Substitutions in an antibody Fv against a Brevibacterium DUF3846 protein

The surface this antibody covers on the DUF3846 domain-containing protein from Brevibacterium is rich in acidic and aromatic side chains. It takes in several strands, the neighboring loops and parts of the flanking helices. All structures and binding effects described here are computed, not measured.

The target sequence is MNHTALRIDTDGTHRAVTIGSDDCLPRELGCDYIDCVVFTLTATAESIDVWVDDEGAFNQEANVLGTIALKEVCGTSATEYFAYQHVLYGPLLITGSGEELSSISEAAARAIASKLETYLNANL

The starting Fv is VH: EVQLQQSGAELVRAGSSVKMSCKASGYSFTSYIMNWVKQRPGQGLEWIGYINSFISQAKYNEKFKGKTTLTVDKSSSTAYMQLRSLTSEDSAVYFCARGPRFIPGKIFDYWGQGTTLTVSS VL: DIQMTQTTSSLSASLGDRVTISCRASQDINNFLNWYQQKPDGTVSLLIYYASNLQSGVPSRFSGSGSGTDYSLTISNLEQEDIATYFCQQGYRSPYTFGGGTKLEIK

Predicted structure:
Amino acid sequence: MNHTALRIDTDGTHRAVTIGSDDCLPRELGCDYIDCVVFTLTATAESIDVWVDDEGAFNQEANVLGTIALKEVCGTSATEYFAYQHVLYGPLLITGSGEELSSISEAAARAIASKLETYLNANL
Amino acid sequence: EVQLQQSGAELVRAGSSVKMSCKASGYSFTSYIMNWVKQRPGQGLEWIGYINSFISQAKYNEKFKGKTTLTVDKSSSTAYMQLRSLTSEDSAVYFCARGPRFIPGKIFDYWGQGTTLTVSS
Amino acid sequence: DIQMTQTTSSLSASLGDRVTISCRASQDINNFLNWYQQKPDGTVSLLIYYASNLQSGVPSRFSGSGSGTDYSLTISNLEQEDIATYFCQQGYRSPYTFGGGTKLEIK
């Protein structure tokens, strides 16, 4: 089954991507090993999986805008995580959260993308 | 309520292979990684690797990459470790240990009871 | 590889004492330092994560401190059940390495 993910690059640009199976996640991120952080959206209480390069802190650029957007959209769950690690690294790939691969919801994707567009348009 | 139940002690001949199991309960199996740790008698602990049970992807300590294979069965919430070409240096207690995804870094928050492996000539 | 050093391999102390166990990393590990307890029966459990956070269910007489390369585990008001070996572990960079352990005995 095909699933929709939201990809966020380190320059803050974003796009929807199609993921056909679990083994597509490392390939889409362009890394050998991946890790996942789970956040909960403040507005809807739904959870999302944020997929990253497991070694990103050592070999990738900081994803500052993606981090900021996630802090704003996810509130407490993101704030608690970022107290330990200040920023996510490398491209981010965001899916729904569950026991199996699932699409990011349209509401979650719009909320995150809207925050990113605000910052990109403000030329921050 | 989180429990990791490991398979029983093994006595095997040098040169053979062994596969041990770690059955998880009390949590969503695919939401955590599973680590494996080696402890030789009177020695410290060595991280062998982990498996991401969601995508069935294993990451190995380079030291163990040719020795071990990590797998999972999602339907039974069970992780497996296979050791091959056994020598006396593989005699140890082997632990599985769960890794949470909500705290950054690699933390082993719940451990199995360990499986004792004895390799004889 | 990041080497983790516990220079004290064994310690003897009395019930009620305050004991401090040290751990040093070969490079800065940004507080990604965890402490584990291994009981004499072989049972291992997490005590402290991210240098100073107490794991749920762990008695408040355990505390962790440190930063950079130098970390400590403190046990206040030592109890009989604290007879164990204590390991530090860095979760910062693969391979995730452990200290050699400090065995605590009560006299």

Numbering runs sequentially along each chain. Antibody residues are marked VH or VL, and unmarked residues belong to the target. Each round is built on and compared with the parent, the best design up to that point.

The first round combines VH tyrosine 50 to valine, VH lysine 59 to proline and VL asparagine 53 to glycine, and is predicted to diminish binding sharply. In the parent, VH Tyr50 hydrogen-bonds to Asp54, VH Lys59 lies against Tyr33 and pairs with Asp54 and Glu55, and VL Asn53 hydrogen-bonds to Tyr84. None of the new side chains can supply these polar interactions. The variant cannot be placed reliably on the target, and the blame cannot be divided among the three.

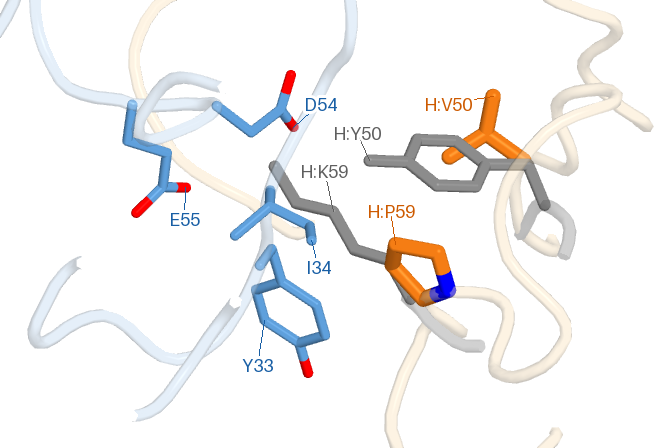
VH lysine 59 to proline and VH tyrosine 50 to valine near Tyr33, Asp54 and Glu55, with old side chains gray, new ones orange and target residues blue. In every panel, a dashed line is a polar contact in that particular model; the text counts only contacts that most of the models share.

VH serine 28 to tyrosine, VH tyrosine 50 to phenylalanine and VL tyrosine 50 to histidine together are also predicted to diminish binding greatly. VH Ser28 only grazes Glu99, but phenylalanine at VH 50 lacks the hydroxyl that reaches Asp54. VL Tyr50 rests on Tyr84 and hydrogen-bonds to its backbone, which the shorter histidine may not manage. With no dependable pose, these remain possible causes.

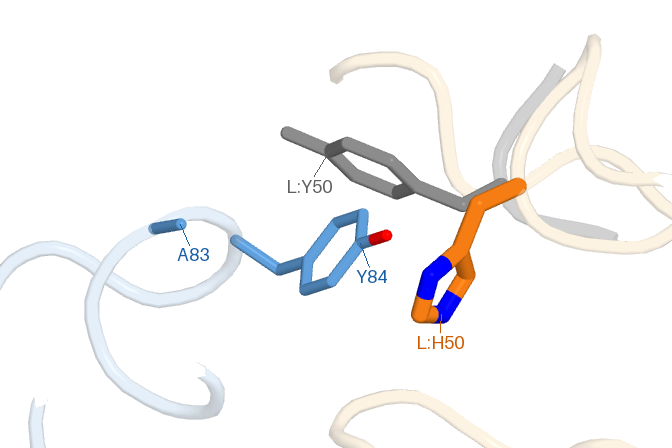
VL tyrosine 50 to histidine beside Ala83 and Tyr84.

Round three tests VH glutamine 57 to asparagine alone, and predicted binding falls steeply. The glutamine lies along Tyr33 and hydrogen-bonds to the backbone of Asp32. The variant's placement is uncertain, but asparagine has the same amide on a chain one carbon shorter, so reach probably matters here.

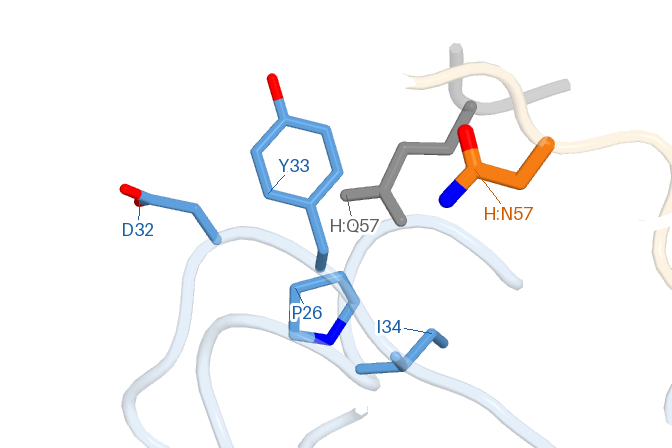
VH glutamine 57 to asparagine near Asp32, Tyr33 and Ile34.

Changing VL arginine 93 to isoleucine is predicted to diminish binding severely. The arginine sits against Phe58, a contact that might seem to invite a hydrophobic residue. Isoleucine, however, is shorter, branched and uncharged, and no convincing complex emerges.

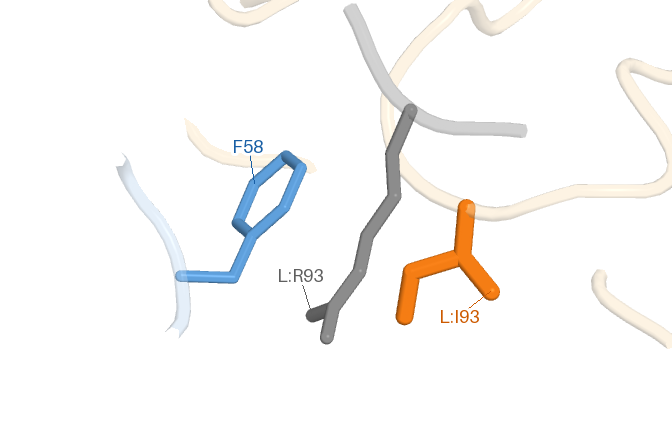
VL arginine 93 to isoleucine next to Phe58.

With VL arginine 93 to phenylalanine, the predicted loss of binding is again large. A ring could in principle stack on Phe58, yet the binding mode is unresolved. Arginine appears to offer something beyond a flat surface.

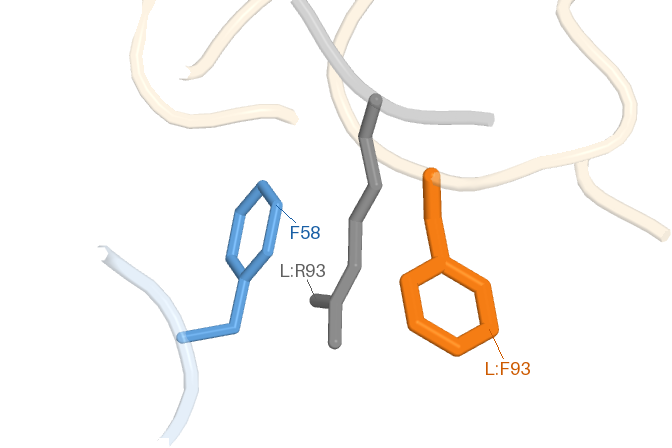
VL arginine 93 to phenylalanine, shown with Phe58.

Round six brings together VH phenylalanine 54 to isoleucine, VH proline 104 to tryptophan and VH lysine 106 to leucine, which are predicted to diminish binding heavily. In the parent, VH Phe54 nestles among Trp51, Glu99, Glu100 and Leu101, VH Pro104 fits against Tyr81, Tyr84 and Gln85, and VH Lys106 bridges Asp35 and Asp54. The lost ring, the added bulk or the missing charge could each be why no reliable pose is found.

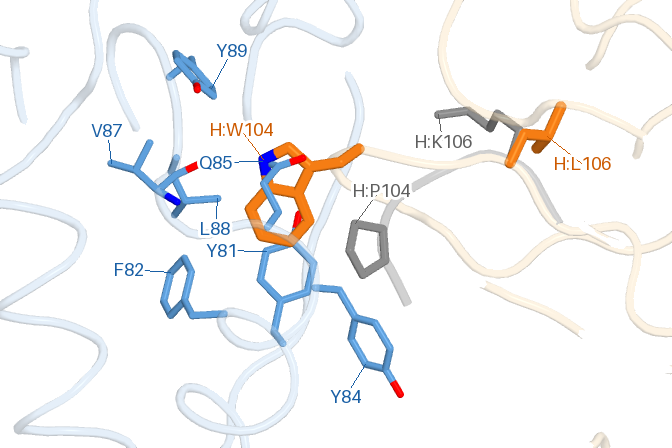
VH proline 104 to tryptophan and VH lysine 106 to leucine, overlaid on the parent's pose near Tyr81, Tyr84 and Gln85.

On its own, VH lysine 106 to histidine is predicted to diminish binding. The new contacts cannot be trusted, but histidine is shorter and mostly neutral at physiological pH, so it is probably a poor partner for Asp35 and Asp54.

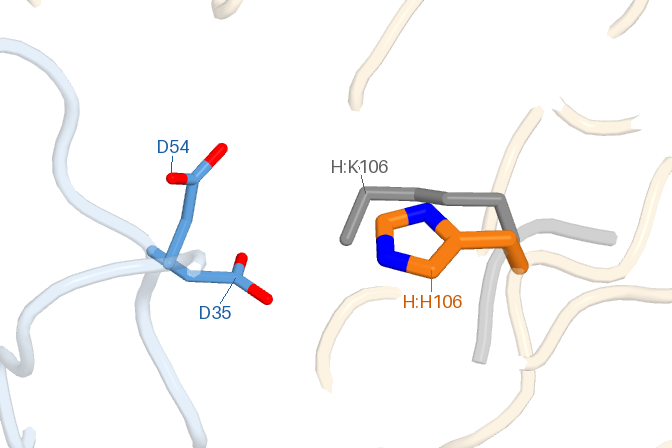
VH lysine 106 to histidine with Asp35 and Asp54.

Round eight, VL arginine 93 to valine, gives a steep drop in predicted binding and no well-defined complex. Three hydrophobic side chains of different sizes have now fared alike opposite Phe58, pointing to a need for arginine's length, its charge or both.

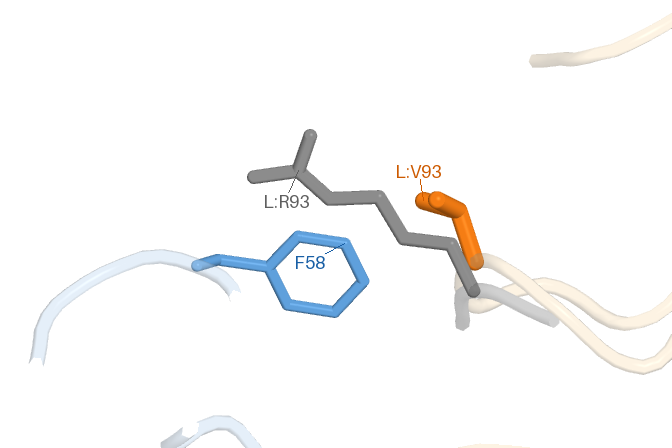
VL arginine 93 to valine beside Phe58.

VH lysine 106 to arginine is predicted to boost binding, and this variant becomes the parent. Arginine keeps the salt bridge to Asp35, although the one to Asp54 is not seen in this model, so the contacts alone do not explain the gain. Its broad, charged guanidinium group may suit this acidic patch better than either lysine or histidine.

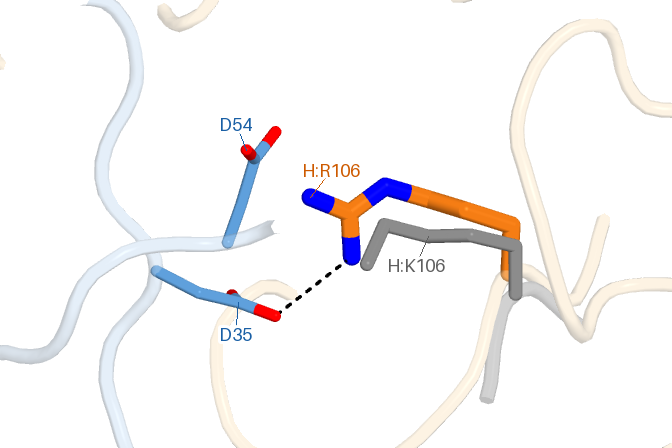
VH lysine 106 to arginine with Asp35 and Asp54.

In round ten, VL arginine 93 to asparagine is predicted to diminish binding markedly. In the current parent, the arginine forms a salt bridge with Glu55 as well as lying on Phe58. Asparagine loses the bridge and only brushes the ring. Elsewhere, VL Asn53 loses its hydrogen bond to Tyr84, while VH Ile55 gains contact with Trp51. A need for a long, positive side chain would fit all four replacements at VL 93.

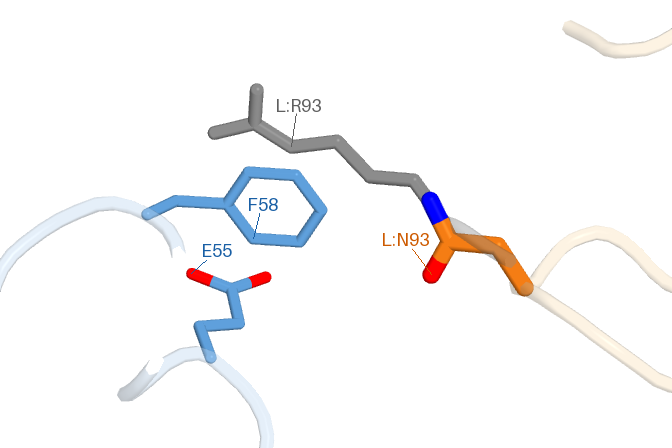
VL arginine 93 to asparagine near Glu55 and Phe58.

The combination of VH arginine 101 to valine, VL tyrosine 50 to arginine and VL asparagine 53 to leucine leaves predicted binding far weaker. VH Arg101 in the parent lies on Cys36 and pairs with Asp49, and both VL residues engage Tyr84. The variant has no trustworthy pose, and disruption at either site could be responsible.

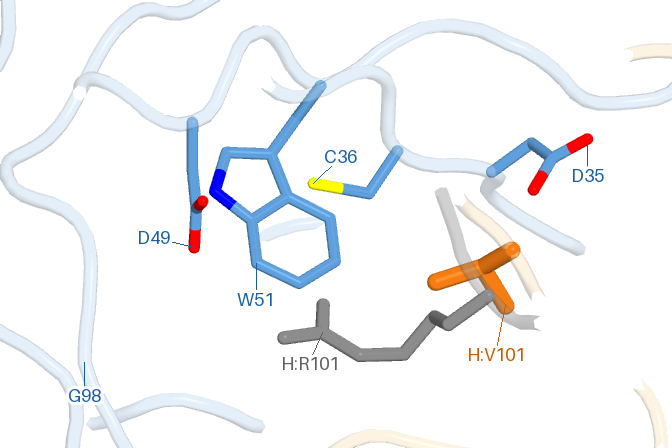
VH arginine 101 to valine, overlaid on the parent's pose near Cys36, Asp49 and Trp51.

Round twelve changes VH glycine 99 to arginine, which is predicted to boost binding and is carried forward. Glycine makes no lasting contact, whereas arginine forms a salt bridge with Asp35, the acid that VH Arg106 pairs with in the parent. VH Arg101 also settles against Val38, and VH Ile55 against Trp51. The gain plausibly comes from putting positive charge at an unused position within reach of a carboxylate.

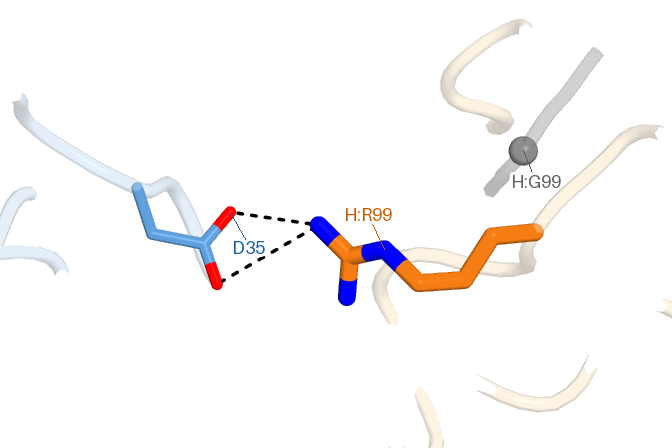
VH glycine 99 to arginine beside Asp35.

VL tyrosine 49 to phenylalanine leaves predicted binding essentially unchanged, and the parent stays. Either ring at this framework position only skims Tyr84, so the hydroxyl seems to matter little. The hydrogen bond from VL Asn53 to Tyr84 disappears without evident cost.

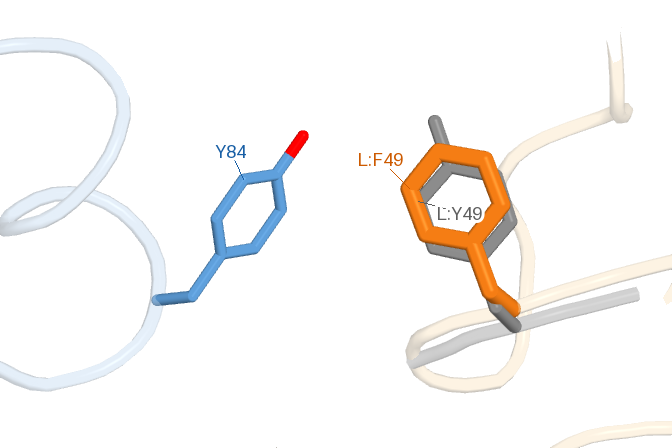
VL tyrosine 49 to phenylalanine near Tyr84.

Together, VH arginine 99 to threonine, VH arginine 101 to asparagine and VH phenylalanine 102 to tyrosine make little predicted difference to binding and are not kept. The salt bridges from VH 99 to Asp35 and from VH 101 to Asp49 go, but VH Asn101 touches Val38 and makes a backbone-to-backbone hydrogen bond with it. VH Tyr102 gives up Val38 and just reaches Tyr81.

Farther away, VH Thr30 gains a hydrogen bond to the Glu99 backbone, VH Phe54 meets Asp22, and VH Ile55 trades Trp51 for Pro26, while VH Gln57 loses a hydrogen bond to the Ile34 backbone. The gains may roughly offset the losses.

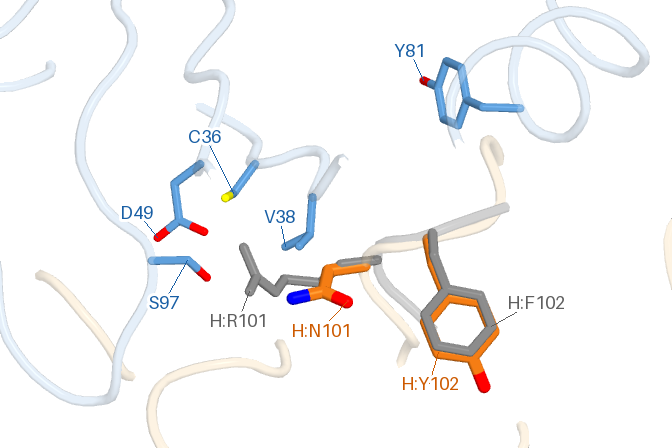
VH arginine 101 to asparagine and VH phenylalanine 102 to tyrosine near Val38, Asp49 and Tyr81.

Round fifteen combines VH isoleucine 33 to asparagine, VH serine 53 to threonine and VH phenylalanine 102 to tyrosine, and is predicted to boost binding, so all three are kept. Their own contacts explain little: VH 33 grazes Asp35 before and after, VH 53 makes no persistent contact, and VH Tyr102 again leaves Val38 for a light touch on Tyr81. The previous round's shifts at VH 30, 54, 55 and 57 recur, now with both arginines retained. The shared tyrosine may drive that adjustment, but it is never tested alone, so the improvement belongs to the set.

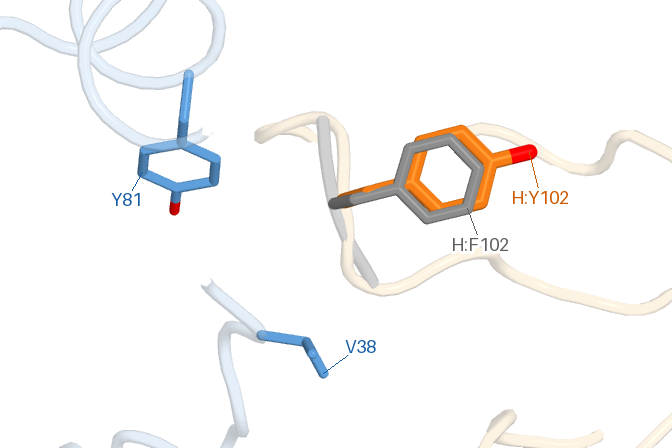
VH phenylalanine 102 to tyrosine near Val38 and Tyr81.

This variant is the best overall, with a confidently modelled interface and much stronger predicted binding than the start. It carries five substitutions, all in VH: Asn33, Thr53, Arg99, Tyr102 and Arg106.

The final sequence is VH: EVQLQQSGAELVRAGSSVKMSCKASGYSFTSYNMNWVKQRPGQGLEWIGYINTFISQAKYNEKFKGKTTLTVDKSSSTAYMQLRSLTSEDSAVYFCARRPRYIPGRIFDYWGQGTTLTVSS VL: DIQMTQTTSSLSASLGDRVTISCRASQDINNFLNWYQQKPDGTVSLLIYYASNLQSGVPSRFSGSGSGTDYSLTISNLEQEDIATYFCQQGYRSPYTFGGGTKLEIK

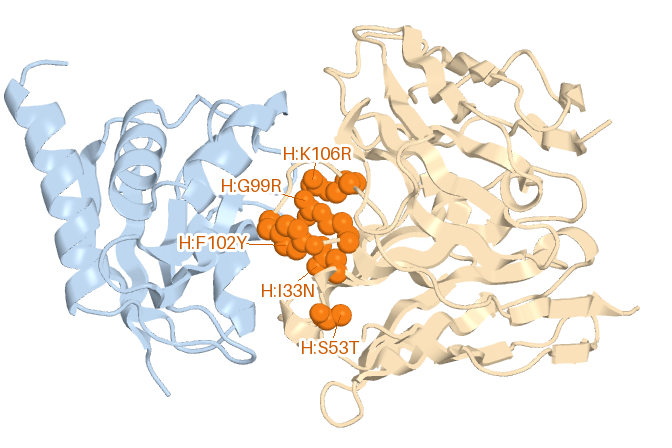
The whole final complex, with the target pale blue, the Fv pale orange and side chains that differ from the start as orange spheres.

For this target, the predictions favor long, positive side chains facing the acidic residues. The clearest cases are arginine at VH 99 against Asp35 and at VH 106, which in the final model pairs with both Asp35 and Asp54. They also favor keeping arginine at VL 93, over Phe58 and near Glu55, and the full reach of glutamine at VH 57 toward the Asp32 backbone.

Other modelled contacts look worth preserving, though their residues are changed only in groups. VH Tyr50 and VH Lys59 supply a hydroxyl and a charge for Asp54, VH Phe54 supplies a ring beside Trp51 and Leu101, and the compact VH Pro104 joins VL Tyr50 and VL Asn53 around Tyr84. VH Arg101 pairs with Asp49, although asparagine is tolerated there in one combination. The predictions argue against shortening VH 57, putting histidine at VH 106, or replacing VL Arg93 with a hydrophobic or short neutral residue simply because its neighbor on the target is aromatic.